Editing a nanobody against the core-binding domain of XerC

The only tryptophan in the core-binding domain of Chromohalobacter salexigens tyrosine recombinase XerC lay in the site examined here, a mostly helical patch of aliphatic residues, aspartates and a serine. All structures and binding outcomes below were model predictions, and experiments might show something different.

Target sequence: MHAAVERFLHSLSGHASPATLDAYRRDLTALARFLEASGIDDWAALDVAQVRRFMGAERTRGLAPRSLARRRAALSRFADHLV

Starting nanobody sequence: DVQLVESGGGLVQPGGSLRLSCAASESGVIIFFLAWYRQGPGEQRELVAVINLNGKTKYADSVKGRFTISRDNAKNMVYLLMSNLRPEDTAVYYCNRRAGGPWGQGTQVTVSS

Backbone model:
Amino acid sequence: MHAAVERFLHSLSGHASPATLDAYRRDLTALARFLEASGIDDWAALDVAQVRRFMGAERTRGLAPRSLARRRAALSRFADHLV
Amino acid sequence: DVQLVESGGGLVQPGGSLRLSCAASESGVIIFFLAWYRQGPGEQRELVAVINLNGKTKYADSVKGRFTISRDNAKNMVYLLMSNLRPEDTAVYYCNRRAGGPWGQGTQVTVSS
């Protein structure tokens, strides 16, 4: 799971700022850890309910709405990369 | 677990077209990565096409340029438009999650003159 995140970020390294790449790494690493804790070790097994549970847990932890929006953007771009 | 049901198969001549459909049995479950697979006589099941939630696609080299996968998230449907069919496209076609899962009965596609 984590190797796929690093390959994605590498594919963006000429197109996104270092700050954006670092933020995306944090976002996708947090999601990967959440899925692994749920027994999921393959990005291809992702569904909308899992993403919804993750975003809810992050909001409960106090993540700001702007940070939640960035996490959705990172996931959307990553999902396109994984196809 | 979502049950997926395939339909639209049949007998066609070489060069013909078919549109396969895949319906999810449960409403409210939206899968990020859906795929079409096929299994020819005496062969292993192979991946044909993938589509993600955003509509991004990827195809096996053997069908690229001839097959089009699409989805309708509001209806929870996935489609495979097959054009310029060849005898080697003869197979049972299955839809499933890209990660796999329970397989349906599939839909038979036979390309023969």

Residues were numbered sequentially along each chain, without an antibody numbering scheme. In the starting design, the first running best, CDR1 lay against the target from A44 to V51 and reached A79 and L82. CDR2 mainly met target S76, A79, D80 and V83, while CDR3 rested on target A44 and A45.

1. Computed for N52S, in CDR2: much weaker binding to the target. Binder N52 had hydrogen-bonded to target D80 and the backbone of A79. The mutant could not be placed reliably, so its contacts were unknown, but serine may have been too short to span those partners.

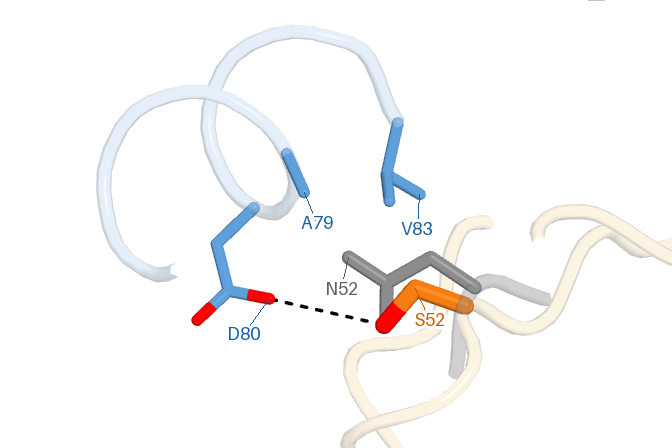
N52S beside target A79, D80 and V83, with the old side chain gray, the new one orange and target residues blue. Each close-up shows one of several predicted models, with close polar atoms joined by dashes; only those that persist from model to model count as bonds in the text.

2. After F32L, in CDR1, the predicted affinity was far lower. Binder F32 had made a backbone hydrogen bond with target L46 and nestled against L46, D47, V48, V51 and A79. No dependable arrangement emerged with leucine, which perhaps filled this largely nonpolar space less well than a ring.

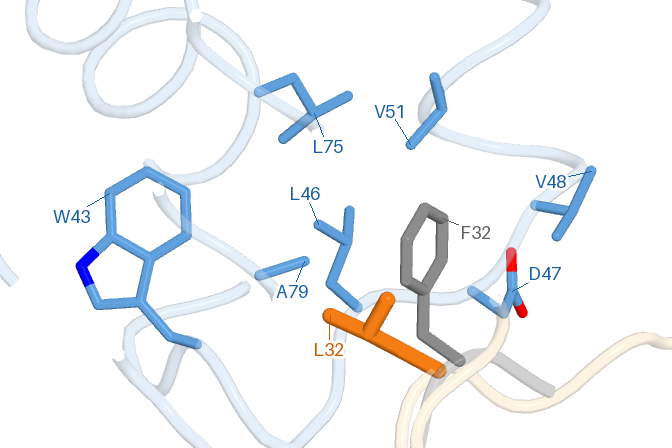
F32L among target L46, D47, V48, V51, L75 and A79.

3. With N54K installed in CDR2, the nanobody was predicted to be an inferior binder. Its N54 had hydrogen-bonded to target D80 and to the side chain and backbone of S76. The mutant's placement was uncertain. Lysine could complement an aspartate's charge, but probably could not reproduce the compact amide's geometry.

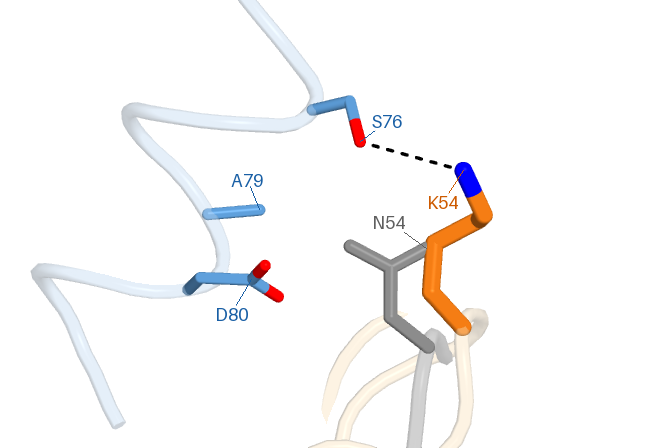
N54K near target S76, A79 and D80.

4. Computed for V50I, in CDR2: essentially unaltered binding. Valine and isoleucine both leaned on target V83, and the extra carbon found no new partner. The starting design remained the running best.

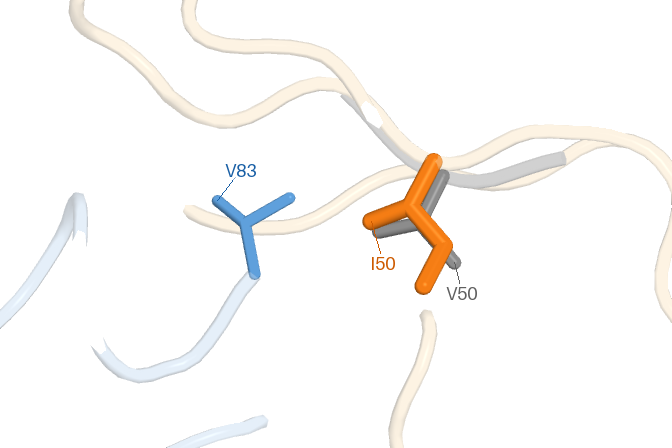
V50I next to target V83.

5. After V29S, in CDR1, the modelled affinity was far higher. Valine had made no lasting contact, whereas serine sat against target D47 and hydrogen-bonded to it and to the backbones of V48 and A49. A small hydroxyl seemed well suited to the exposed polar groups where this helix began. Although binder F32 lost its contact with target A79, the mutant became the running best.

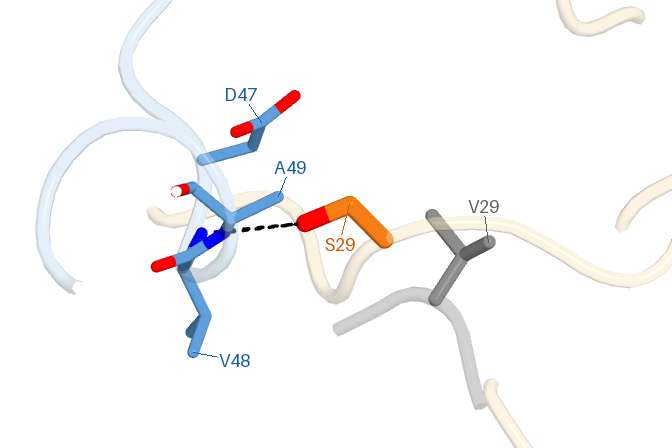
V29S beside target D47, V48 and A49.

6. With S29K installed, the nanobody was expected to bind less well than the new running best. Lysine formed a salt bridge with target D47 but gave up serine's hydrogen bonds to the target backbone. The charge pair apparently did not repay that loss.

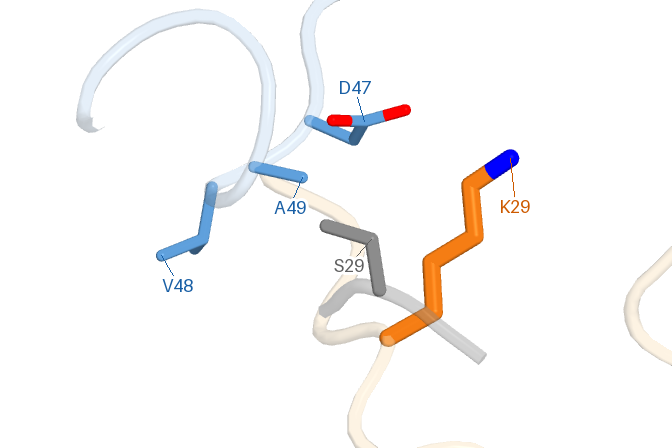
S29K with target D47, V48 and A49.

7. Computed for N52S, now alongside S29: much weaker binding. Asparagine had bonded to target D80 and the A79 backbone and also touched V83, whereas serine only grazed D80 and V83. Binder N54 lost its bonds to target D80 and the S76 backbone, suggesting that N52 helped position it. New contacts from binder F32 to target A79 and binder F33 to target V83 did not compensate.

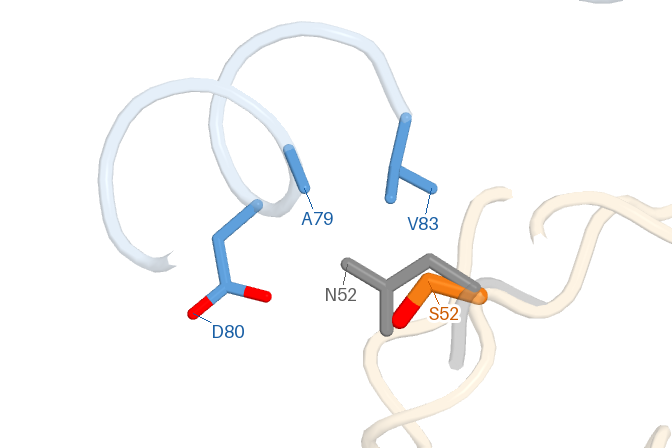
N52S near target A79, D80 and V83.

8. After N52T, the predicted affinity was far lower, and the complex had no trustworthy geometry. Like serine, threonine offered a short hydroxyl side chain, probably a poor substitute for an amide that had reached both target D80 and the A79 backbone.

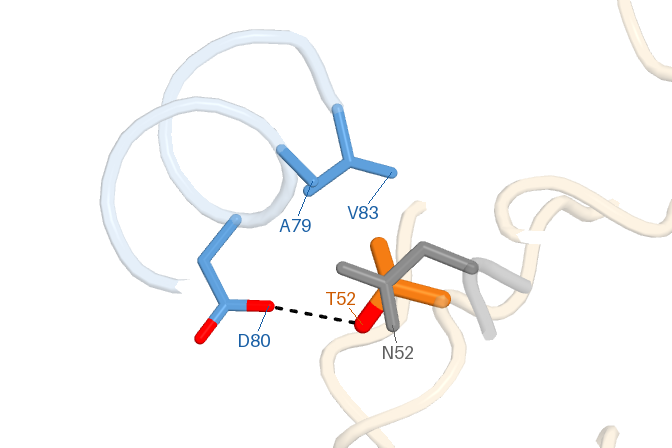
N52T beside target A79, D80 and V83.

9. With F33H installed in CDR1, the nanobody was modelled as a far inferior binder. Its F33 had rested against target A44, A79 and L82. The mutant's position was unresolved, but a smaller, more polar ring plausibly suited those hydrocarbon side chains poorly.

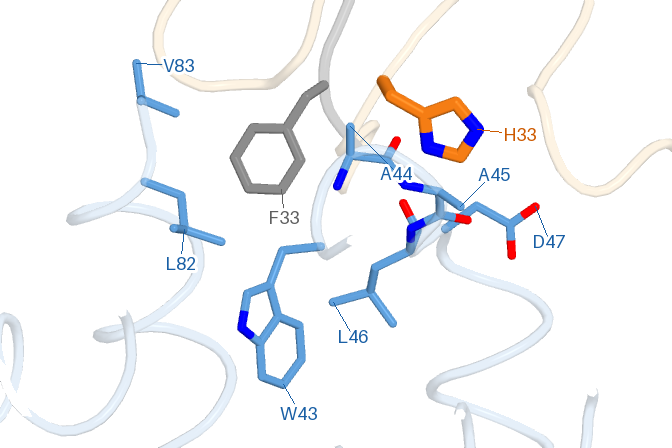
F33H among target residues including W43, A44, L82 and V83.

10. Computed for S29F: much weaker binding. Phenylalanine still touched target D47 but made none of serine's hydrogen bonds. Together with valine and lysine, it suggested that this position rewarded a small polar group able to approach the target backbone.

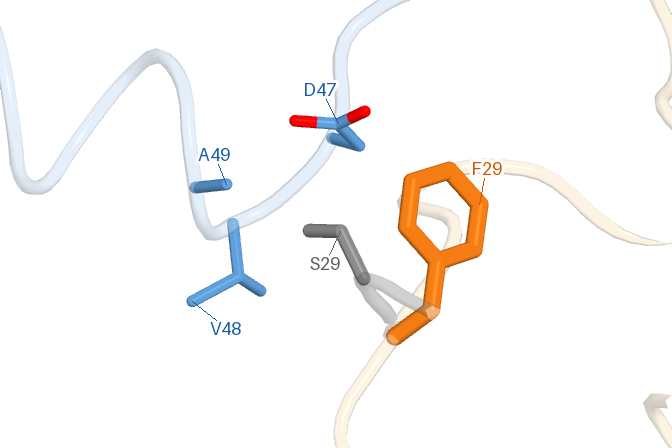
S29F next to target D47, V48 and A49.

11. After F32Y, the predicted affinity was higher. Tyrosine kept the backbone bond with target L46 and the contacts that phenylalanine had in the running best with target L46, D47, V48, V51 and L75, and it also reached A79. Its hydroxyl showed no hydrogen bond to the target, so fuller packing was the likelier benefit. V29S+F32Y became the running best.

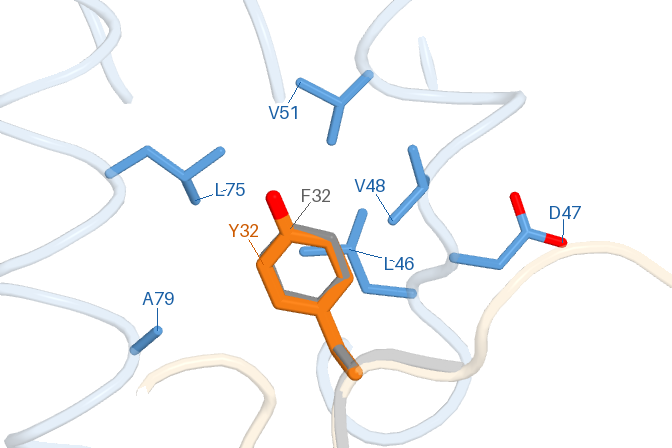
F32Y among target L46, D47, V48, V51, L75 and A79.

12. With N52T installed on that background, the nanobody was predicted to be a much poorer binder. Threonine kept a hydrogen bond to target D80 and contact with V83, but missed the A79 backbone. Binder N54 again lost its bonds to target D80 and the S76 backbone. The thinner polar network apparently outweighed a new contact between binder F33 and target W43.

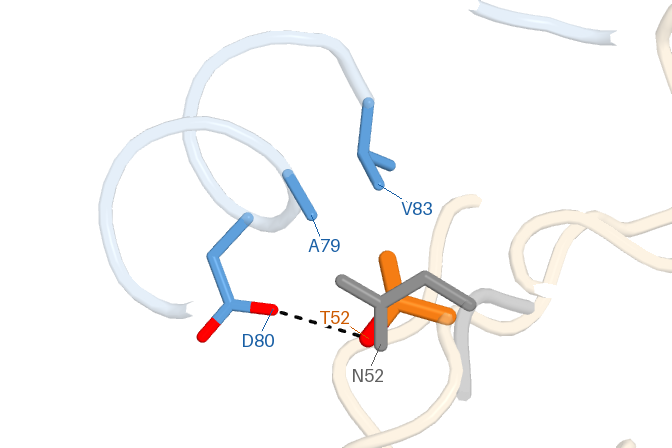
N52T with target A79, D80 and V83.

13. Computed for N54H: weaker binding. Histidine merely lay against target S76, where asparagine had hydrogen-bonded to S76 and D80, and binder Y32 lost contact with target V48. As with lysine, a larger side chain seemed unable to take over the amide's bonds.

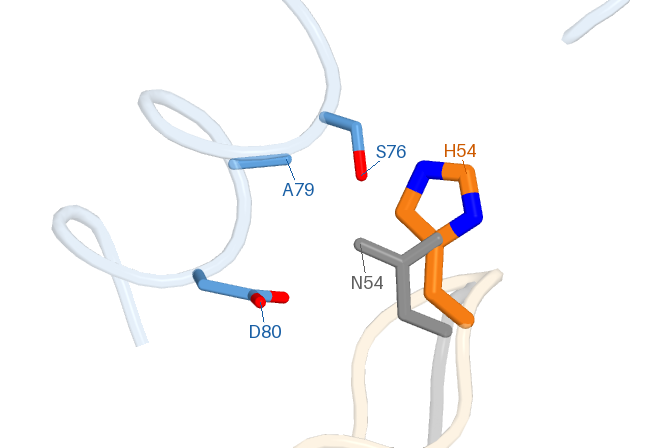
N54H near target S76, A79 and D80.

14. After I30P, in CDR1, the modelled affinity was lower. Proline preserved both the backbone hydrogen bond and the packing that isoleucine had made with target V48, so the contacts did not explain the decline. Its ring may have constrained the loop unfavorably.

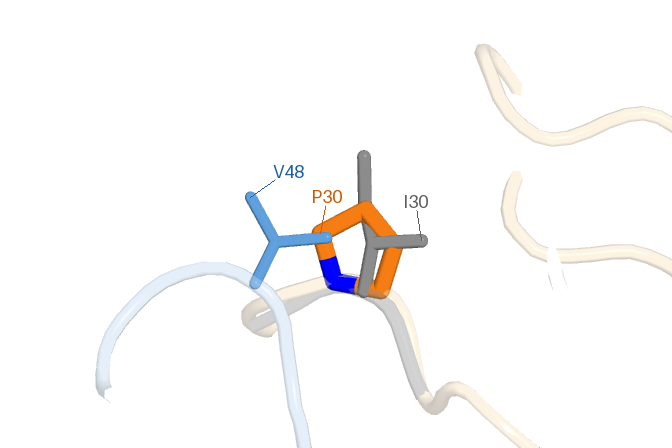
I30P beside target V48.

15. With N52D installed, the nanobody was expected to be a far inferior binder. Aspartate still touched target V83, but traded asparagine's bonds to target D80 and the A79 backbone for a bond to the D80 backbone. It also brought a negative charge close to that of D80, and repulsion probably added to the cost.

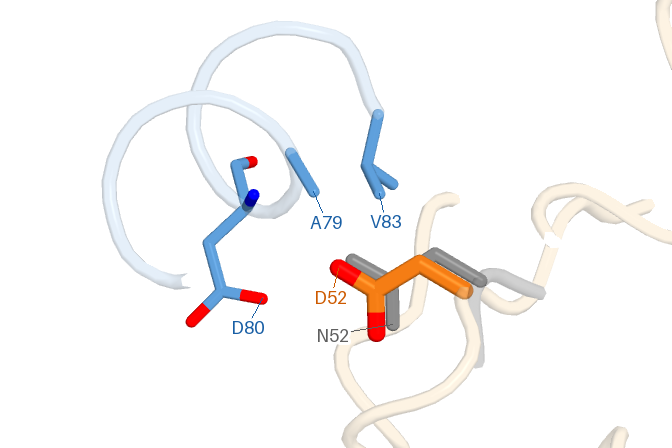
N52D next to target A79, D80 and V83.

16. Computed for T57V, in CDR2: about the same binding. Either residue only brushed target V83, so replacing a hydroxyl with a methyl group presumably mattered little at this fringe. The edit was not kept.

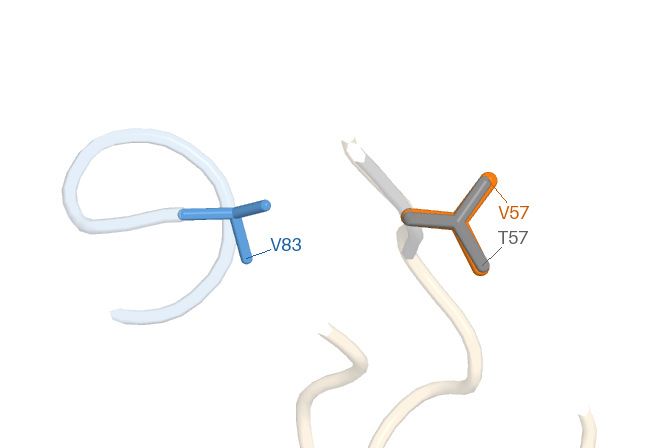
T57V near target V83.

17. After Y32H, the predicted affinity was far lower. Histidine retained the backbone bond and packing with target L46 but lost D47, V48, V51, L75 and A79. The smaller, more polar ring apparently could not cover the surface that tyrosine had.

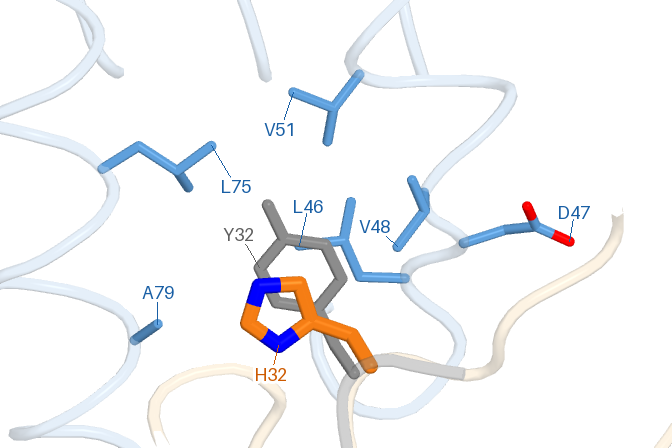
Y32H among target L46, D47, V48, V51, L75 and A79.

18. With Y32R installed, the nanobody was modelled as a much poorer binder, and no reliable complex emerged. A flexible, charged arginine was probably ill matched to target L46, V48, V51, L75 and A79, the nonpolar residues that had surrounded tyrosine.

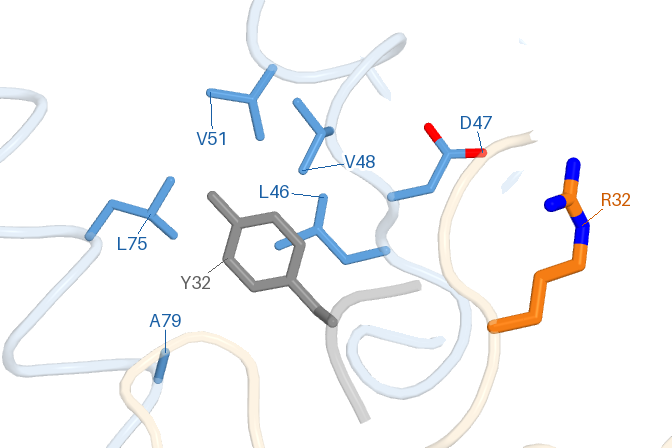
Y32R laid onto the earlier design's pose, with target L46, D47, V48, V51, L75 and A79.

The best design overall was V29S+F32Y, predicted to bind far better than the start through a confidently modelled interface.

Final sequence: DVQLVESGGGLVQPGGSLRLSCAASESGSIIYFLAWYRQGPGEQRELVAVINLNGKTKYADSVKGRFTISRDNAKNMVYLLMSNLRPEDTAVYYCNRRAGGPWGQGTQVTVSS

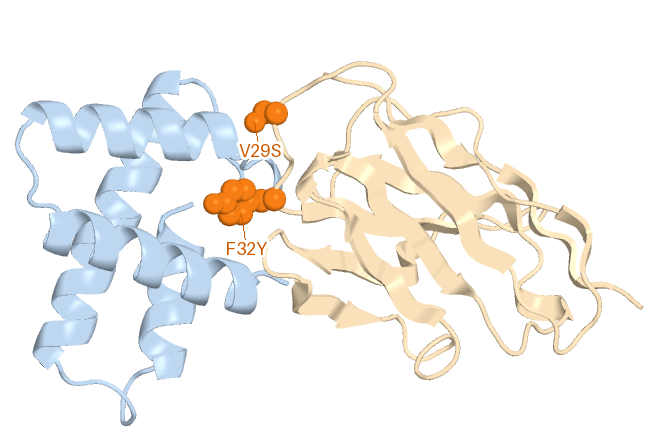
The whole final complex, with the target pale blue, the binder pale orange and the side chains changed by V29S+F32Y as orange spheres.

Against this target, the predictions favored an aromatic center flanked by compact hydrogen-bonding residues. Binder position 32 did best with a large, uncharged ring, tyrosine ahead of phenylalanine, against target L46, V48, V51, L75 and A79. Position 33 preferred phenylalanine to histidine beside target A44 and L82. On one flank, binder S29 suited target D47 and the nearby helix backbone, and isoleucine was preferred to proline at position 30. On the other, binder N52 and N54 suited target S76, A79 and D80, with N52 the less forgiving.

Conservative edits at binder positions 50 and 57 made little predicted difference. The predictions disfavored leucine, histidine or arginine at 32, nonpolar or long side chains at 29, larger residues at 54, and either a shortened side chain or a negative charge at 52, next to target D80.